Researcher: This site on an RNA methyltransferase from Actinomycetota mixes methionines and aromatic rings with charged side chains, across strands and loops. How does a small helical binder cover the oily parts while satisfying the polar ones?

The target is: MAYDEDLAERIRDVVGSARDTSERKMFGGLAFLFGGHMGVVVLGGGGLMIRMAPEAAAALVDDISVAPMVMQGRELDGWLRVSAAAVADEPTLGEWIDRGAGFARSLPPKKPKSATKPAK

The starting binder is: SRKEKLLRVWRRLASEIGNEEAKSALEYIADLLDKGRDIEEAKKLFREMRDKLDTDDFIQFYFIFKELIKELKQ

Modeller: Mostly with its fourth helix, which lies against the target's Met26, Phe27, Met38, Met71 and Leu76, while its third helix reaches the target's Gln72 and Arg74. All structures and binding effects here are computed, not measured.

Researcher: Is asparagine in place of the binder's Lys43, in the third helix, bad news for binding?

Modeller: Neither good nor bad, by prediction. Both side chains only graze the target's Gln72, so little changes. The starting binder remains the working design.

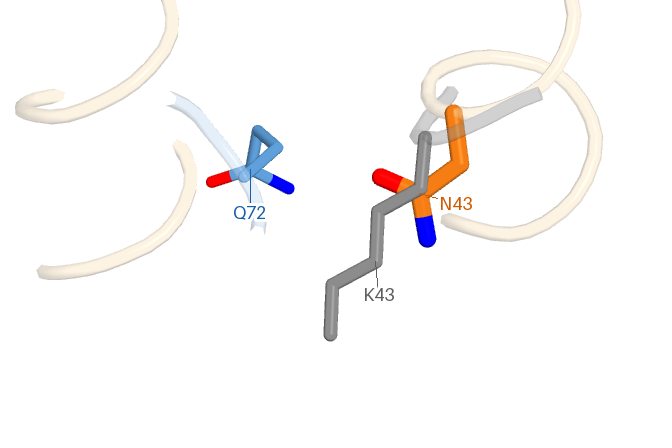
Asparagine in place of Lys43 near the target's Gln72, with the old side chain gray, the new one orange and target residues blue. In every panel, a dashed line is a polar contact in that particular model; only those that persist from model to model count as bonds in the text.

Researcher: How does valine in place of Thr55, in the fourth helix, change affinity?

Modeller: It raises predicted affinity. Threonine rests against the target's Trp79, whereas valine meets Leu76. Trading a hydroxyl for a methyl plausibly suits this oily patch. The binder's Arg50 also reaches Leu76, though it loses a hydrogen bond to the target's Met71 backbone. Valine joins the working design.

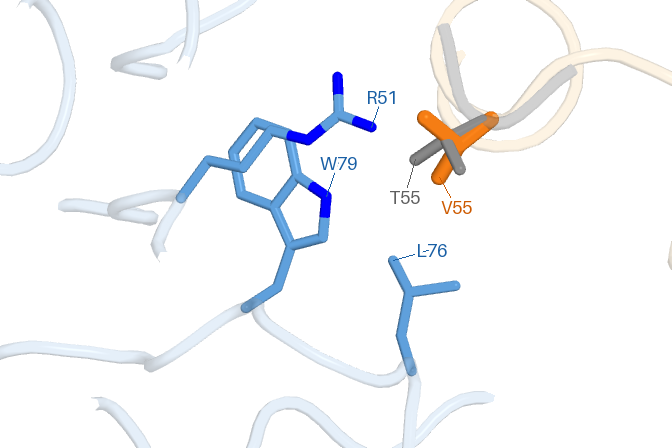
Valine in place of Thr55, with the target's Arg51, Leu76 and Trp79.

Researcher: With glutamate in place of Asp54, in the loop before that helix, is binding stronger or weaker?

Modeller: Weaker, in the prediction. Aspartate only brushes the target's Lys110, and glutamate forms a salt bridge with it, so that contact doesn't explain the decline. The binder's Arg50 does slip off the target's Leu76. Aspartate stays.

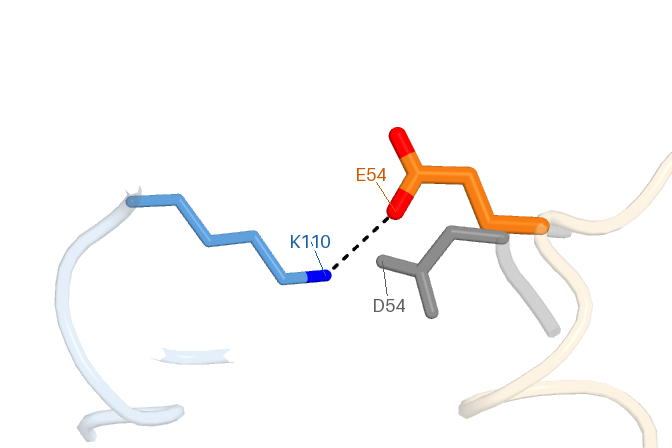
Glutamate in place of Asp54, with the target's Lys110.

Researcher: Would tyrosine in place of Phe46, in the third helix, hurt how the binder sticks?

Modeller: No real effect is predicted, so phenylalanine stays. Either ring lies against the target's Gln72, and the hydroxyl finds no new partner. The binder's Arg50 again leaves the target's Leu76, so that loss alone need not be costly.

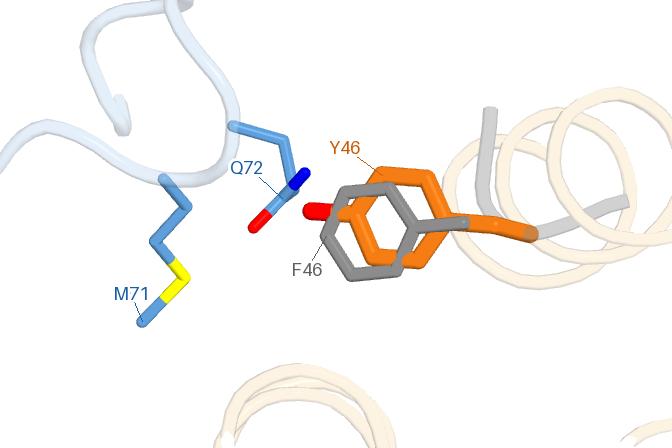
Tyrosine in place of Phe46, with the target's Met71 and Gln72.

Researcher: Is glycine in place of Val55 bad news?

Modeller: Yes, very bad news for predicted binding. Glycine gives up the target's Leu76 and merely skims Arg51, while the binder's Ile59 loses the target's Met49 and Leu76. Removing the side chain probably loosens both the oily cluster and the helix. We keep valine.

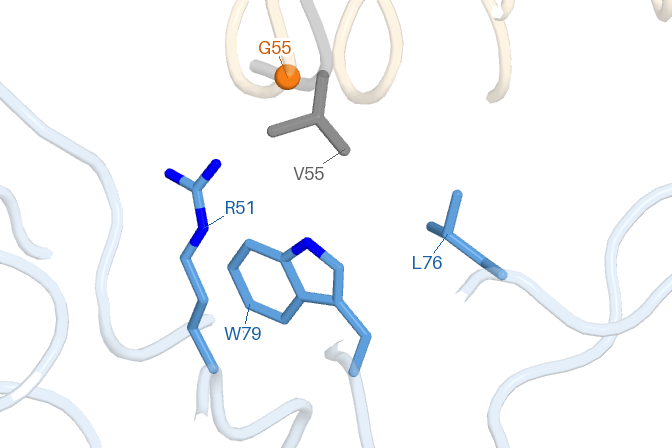
Glycine in place of Val55, with the target's Arg51, Leu76 and Trp79.

Researcher: What does isoleucine in place of neighbouring Asp56 do to affinity?

Modeller: It lowers predicted affinity sharply. Aspartate forms salt bridges with the target's Arg51 and Lys110 and a hydrogen bond to the Met38 backbone. Isoleucine touches the target's Arg24, Leu33 and Met38 but cannot supply those polar bonds, which likely explains the drop. Aspartate is retained.

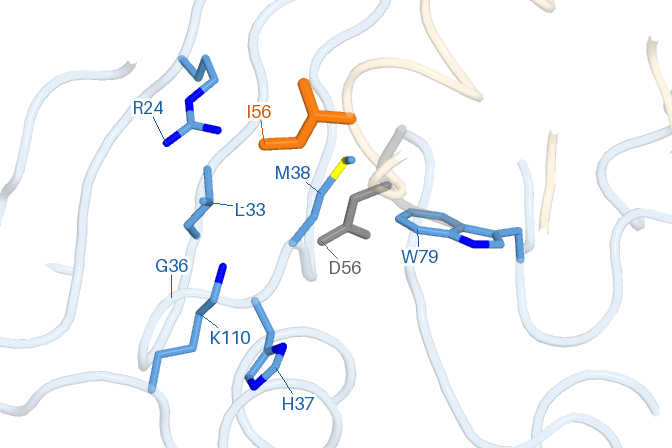
Isoleucine in place of Asp56, with target residues including Arg24, Leu33, Met38 and Lys110.

Researcher: Take valine in place of Leu13, in the first helix, with leucine in place of both Phe63 and Glu67, in the fourth. Stronger or weaker?

Modeller: Weaker, as modelled, and the set is dropped. Positions 13 and 67 still touch the target's Phe27. But Phe63 nestles among the target's Met26, Phe27, Gly28, Leu43 and Met49, where leucine makes only glancing contact. Losing the ring is a plausible cause, though this trial doesn't isolate it.

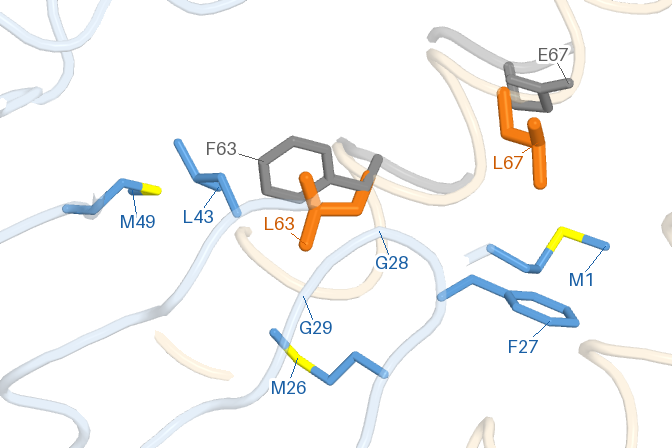
Leucine in place of Phe63 and Glu67, with target residues including Met26, Phe27, Leu43 and Met49.

Researcher: Would arginine in place of Phe63, alone, hurt?

Modeller: Yes, it's predicted to hurt badly. No reliable bound arrangement emerges, so there are no new contacts to read. Presumably a charge is poorly tolerated in the nonpolar hollow the ring fills. Phenylalanine stays.

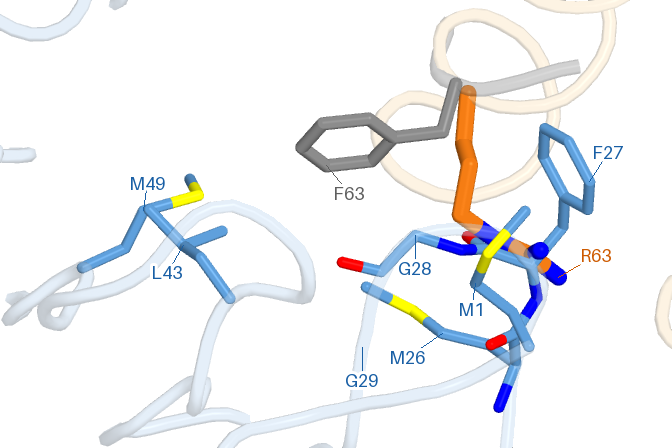
Arginine in place of Phe63, laid onto the earlier design's pose, with target residues including Met26, Phe27, Leu43 and Met49.

Researcher: Is leucine in place of Ile59, one helical turn earlier, bad news?

Modeller: Yes, predicted binding falls. Isoleucine contacts the target's Met26, Met49, Met71, Leu76 and Trp79, and leucine lets go of Met26 and Leu76. Since the two are isomers, the branching pattern seems to matter. We keep isoleucine.

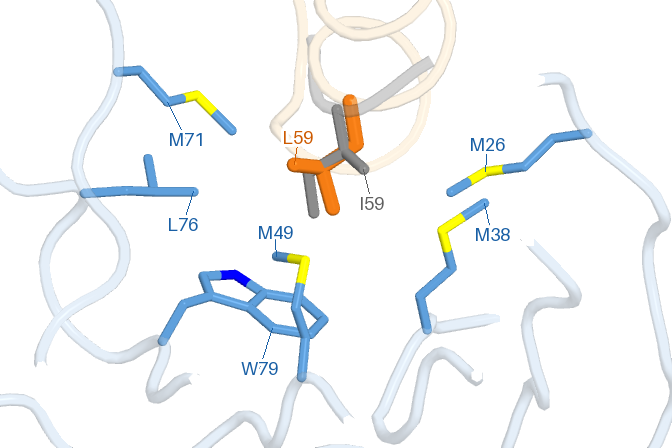
Leucine in place of Ile59, with the target's Met26, Met38, Met49, Met71, Leu76 and Trp79.

Researcher: How does affinity respond to glycine in place of Leu13, arginine in place of Tyr62 and methionine in place of Glu67?

Modeller: It falls steeply in the prediction, so none is kept. Glycine nearly loses the target's Phe27, while methionine maintains that contact. Arginine still meets the target's Met71, but with a charged chain instead of a ring. Glycine may also destabilize the first helix; the blame can't be apportioned.

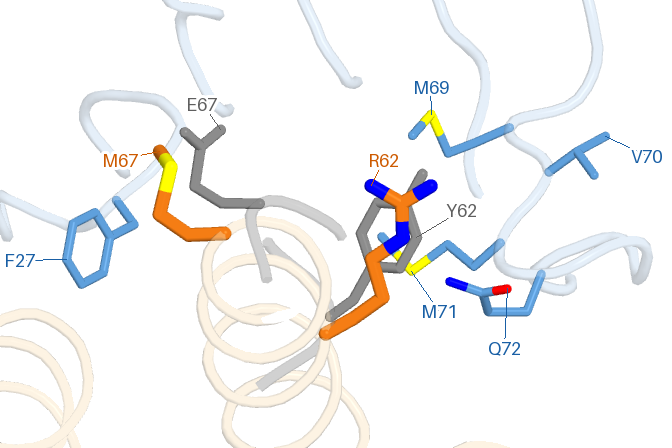
Arginine in place of Tyr62 and methionine in place of Glu67, with target residues including Phe27, Met71 and Gln72.

Researcher: With arginine in place of Ile64, in the fourth helix, is binding stronger or weaker?

Modeller: Much weaker, by prediction. Both residues touch the target's Phe27, so the contacts say little about why. A compact nonpolar group may suit that ring, or the binder's own fold, better than a long charged one. Isoleucine stays.

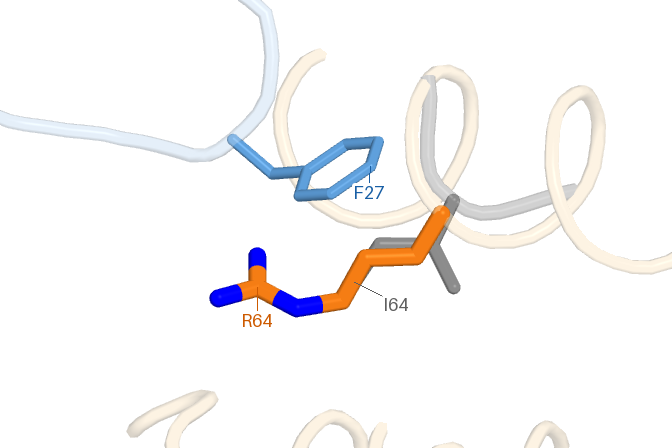
Arginine in place of Ile64, with the target's Phe27.

Researcher: Would it hurt to combine glutamate in place of Asp54, isoleucine in place of Gln60 and alanine in place of Ile64?

Modeller: Yes, it's predicted to hurt, and we keep none. Glutamate, already unfavorable alone, only grazes the target's Lys110. Position 60 trades the target's Met26 for Arg24 while holding Met38, and alanine scarcely reaches Phe27. Their separate effects are unresolved.

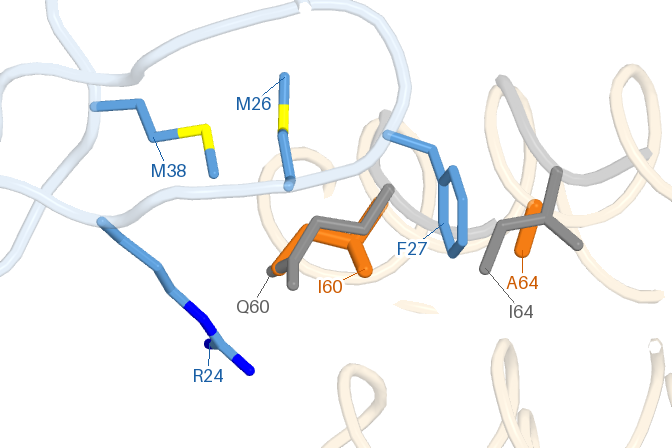
Isoleucine in place of Gln60 and alanine in place of Ile64, with the target's Arg24, Met26, Phe27 and Met38.

Researcher: Is glycine in place of Asp54 bad news?

Modeller: Yes, the computed binding is weaker. The faint contact with the target's Lys110 disappears. Since both lengthening and removing this side chain do harm, aspartate may help shape the binder's loop. It stays.

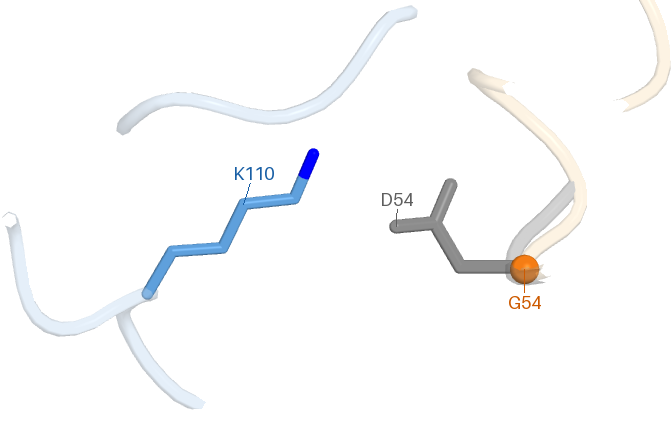
Glycine in place of Asp54, with the target's Lys110.

Researcher: How does methionine in place of Phe46 change affinity?

Modeller: Predicted affinity rises, and methionine enters the working design. It lies against the target's Gln72 as the ring did, but the binder's Arg47 now contacts the target's Arg74, with a backbone hydrogen bond. A flexible chain may let the third helix settle better than either aromatic ring does, even though the binder's Phe63 loses the target's Met49.

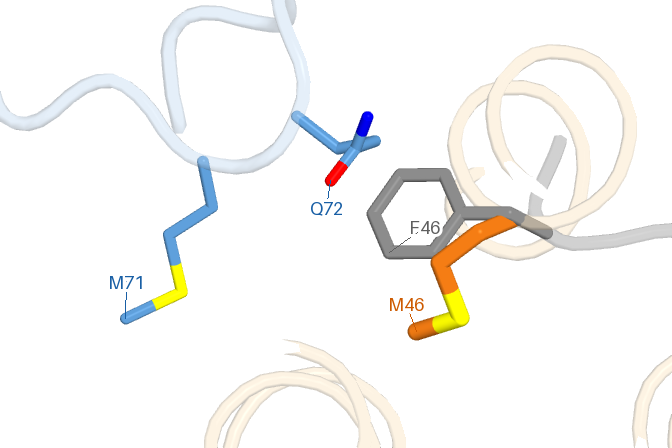
Methionine in place of Phe46, with the target's Met71 and Gln72.

Researcher: On this background, does asparagine in place of Lys43 make binding stronger or weaker?

Modeller: Neither; it's predicted to be about equal. Asparagine now hydrogen-bonds to the target's Gln72, which lysine only brushes. An exposed hydrogen bond competes with water and may be worth little. The working design is unchanged.

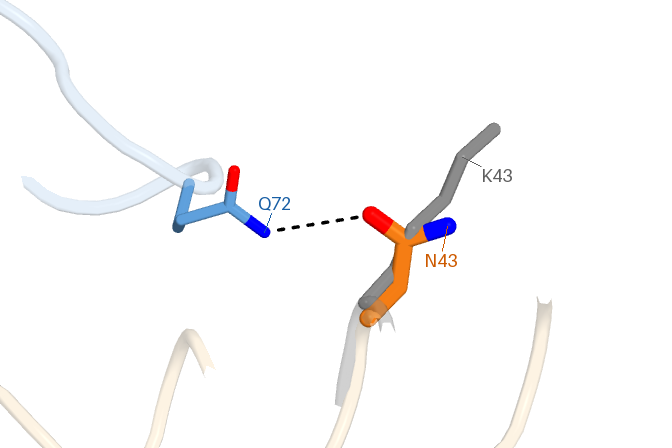
Asparagine in place of Lys43, with the target's Gln72.

Researcher: Would asparagine in place of Lys43 hurt alongside glutamine in place of Arg50 and isoleucine in place of Gln60?

Modeller: No, the set is predicted to help, and all three are carried forward. Asparagine hydrogen-bonds to the target's Gln72, including through backbone. Glutamine keeps the target's Arg74 and adds Leu76, removing a positive charge beside another. Isoleucine moves from the target's Met26 to Arg24 and Met38, and the binder's Asp54 gains a salt bridge with the target's Lys110. Less repulsion and better nonpolar contact could both contribute, but no single replacement can be credited.

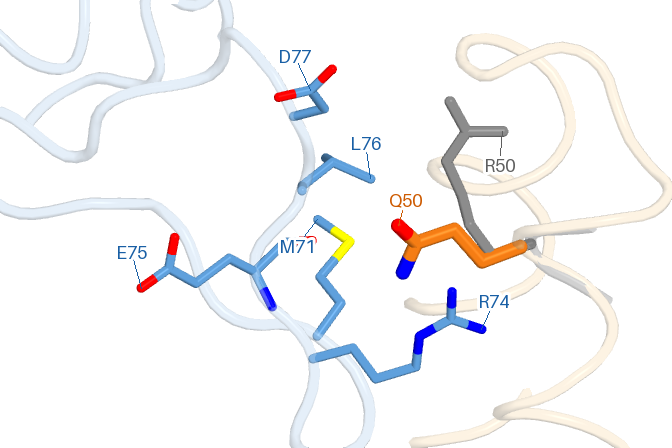
Glutamine in place of Arg50, with target residues including Met71, Arg74 and Leu76.

Researcher: Is it bad news to put lysine in place of Met46, alanine in place of Ile59 and methionine in place of Phe63?

Modeller: Yes, severely so in the prediction, which finds no dependable complex. The old residues cover the target's Gln72 and the oily surface around Met26 and Met71. Shrinking one anchor, removing another's ring and adding a charge may be too much together. None is adopted.

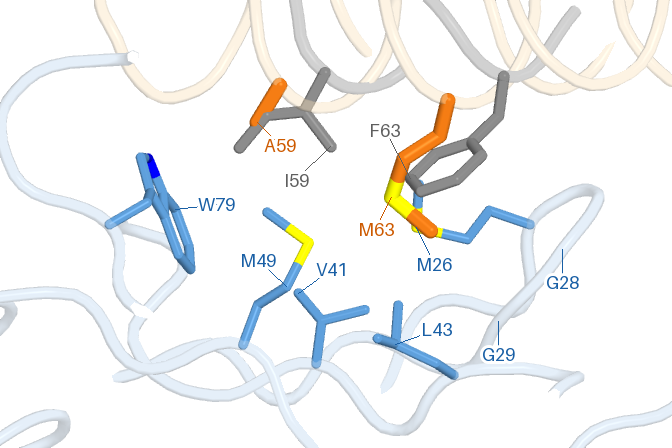
Methionine in place of Phe63 and alanine in place of Ile59, with target residues including Met26, Leu43, Met49 and Trp79.

Researcher: How does aspartate in place of Asn19, in a binder loop, change affinity?

Modeller: It probably leaves predicted affinity unchanged. Neither residue has a lasting contact with the target, so the charge has no evident partner. Asparagine stays.

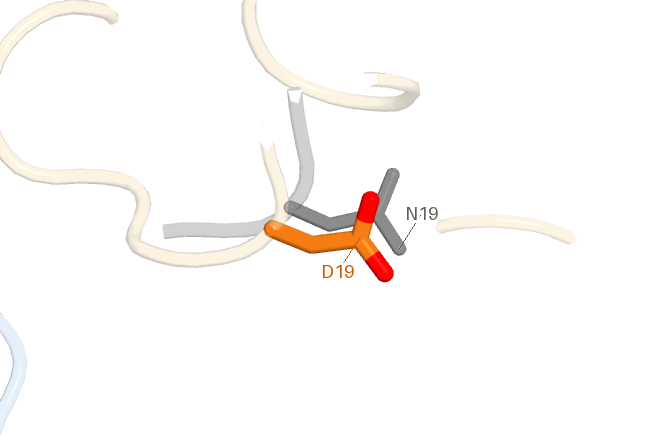
Aspartate in place of Asn19, with no target residue close enough to draw.

Researcher: Which design comes out best overall?

Modeller: The working design with Asn43, Met46, Gln50, Val55 and Ile60. Its predicted binding is far better than the starting binder's, and its interface is modelled with confidence.

Its sequence is: SRKEKLLRVWRRLASEIGNEEAKSALEYIADLLDKGRDIEEANKLMREMQDKLDVDDFIIFYFIFKELIKELKQ

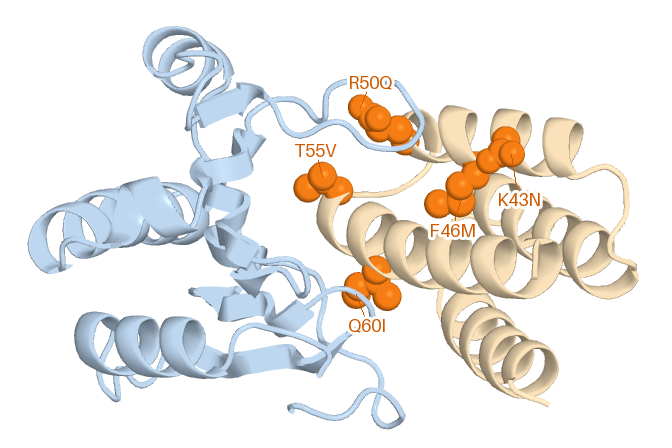
The final complex, with the target pale blue, the binder pale orange and side chains that differ from the start as orange spheres.

Researcher: What does this target want from a binder?

Modeller: The predictions favor a closely fitted nonpolar face on the binder's fourth helix: valine at 55 against the target's Leu76, isoleucine at 59 among its methionines and Trp79, phenylalanine at 63 by Met26 and Phe27, and isoleucine at 64 against Phe27. Beside that face, they favor aspartate at binder position 56, pairing with the target's Arg51 and Lys110, and aspartate at 54 in the loop.

Along the target's Gln72 and Arg74 loop, they prefer methionine to an aromatic ring at binder position 46. Asn43, Gln50 and Ile60 are supported only as a set.

The predictions argue against arginine at binder positions 63 or 64, glycine at 54 or 55, and a hydrocarbon in place of Asp56. Even near matches, such as leucine at 59 or glutamate at 54, are expected to weaken binding.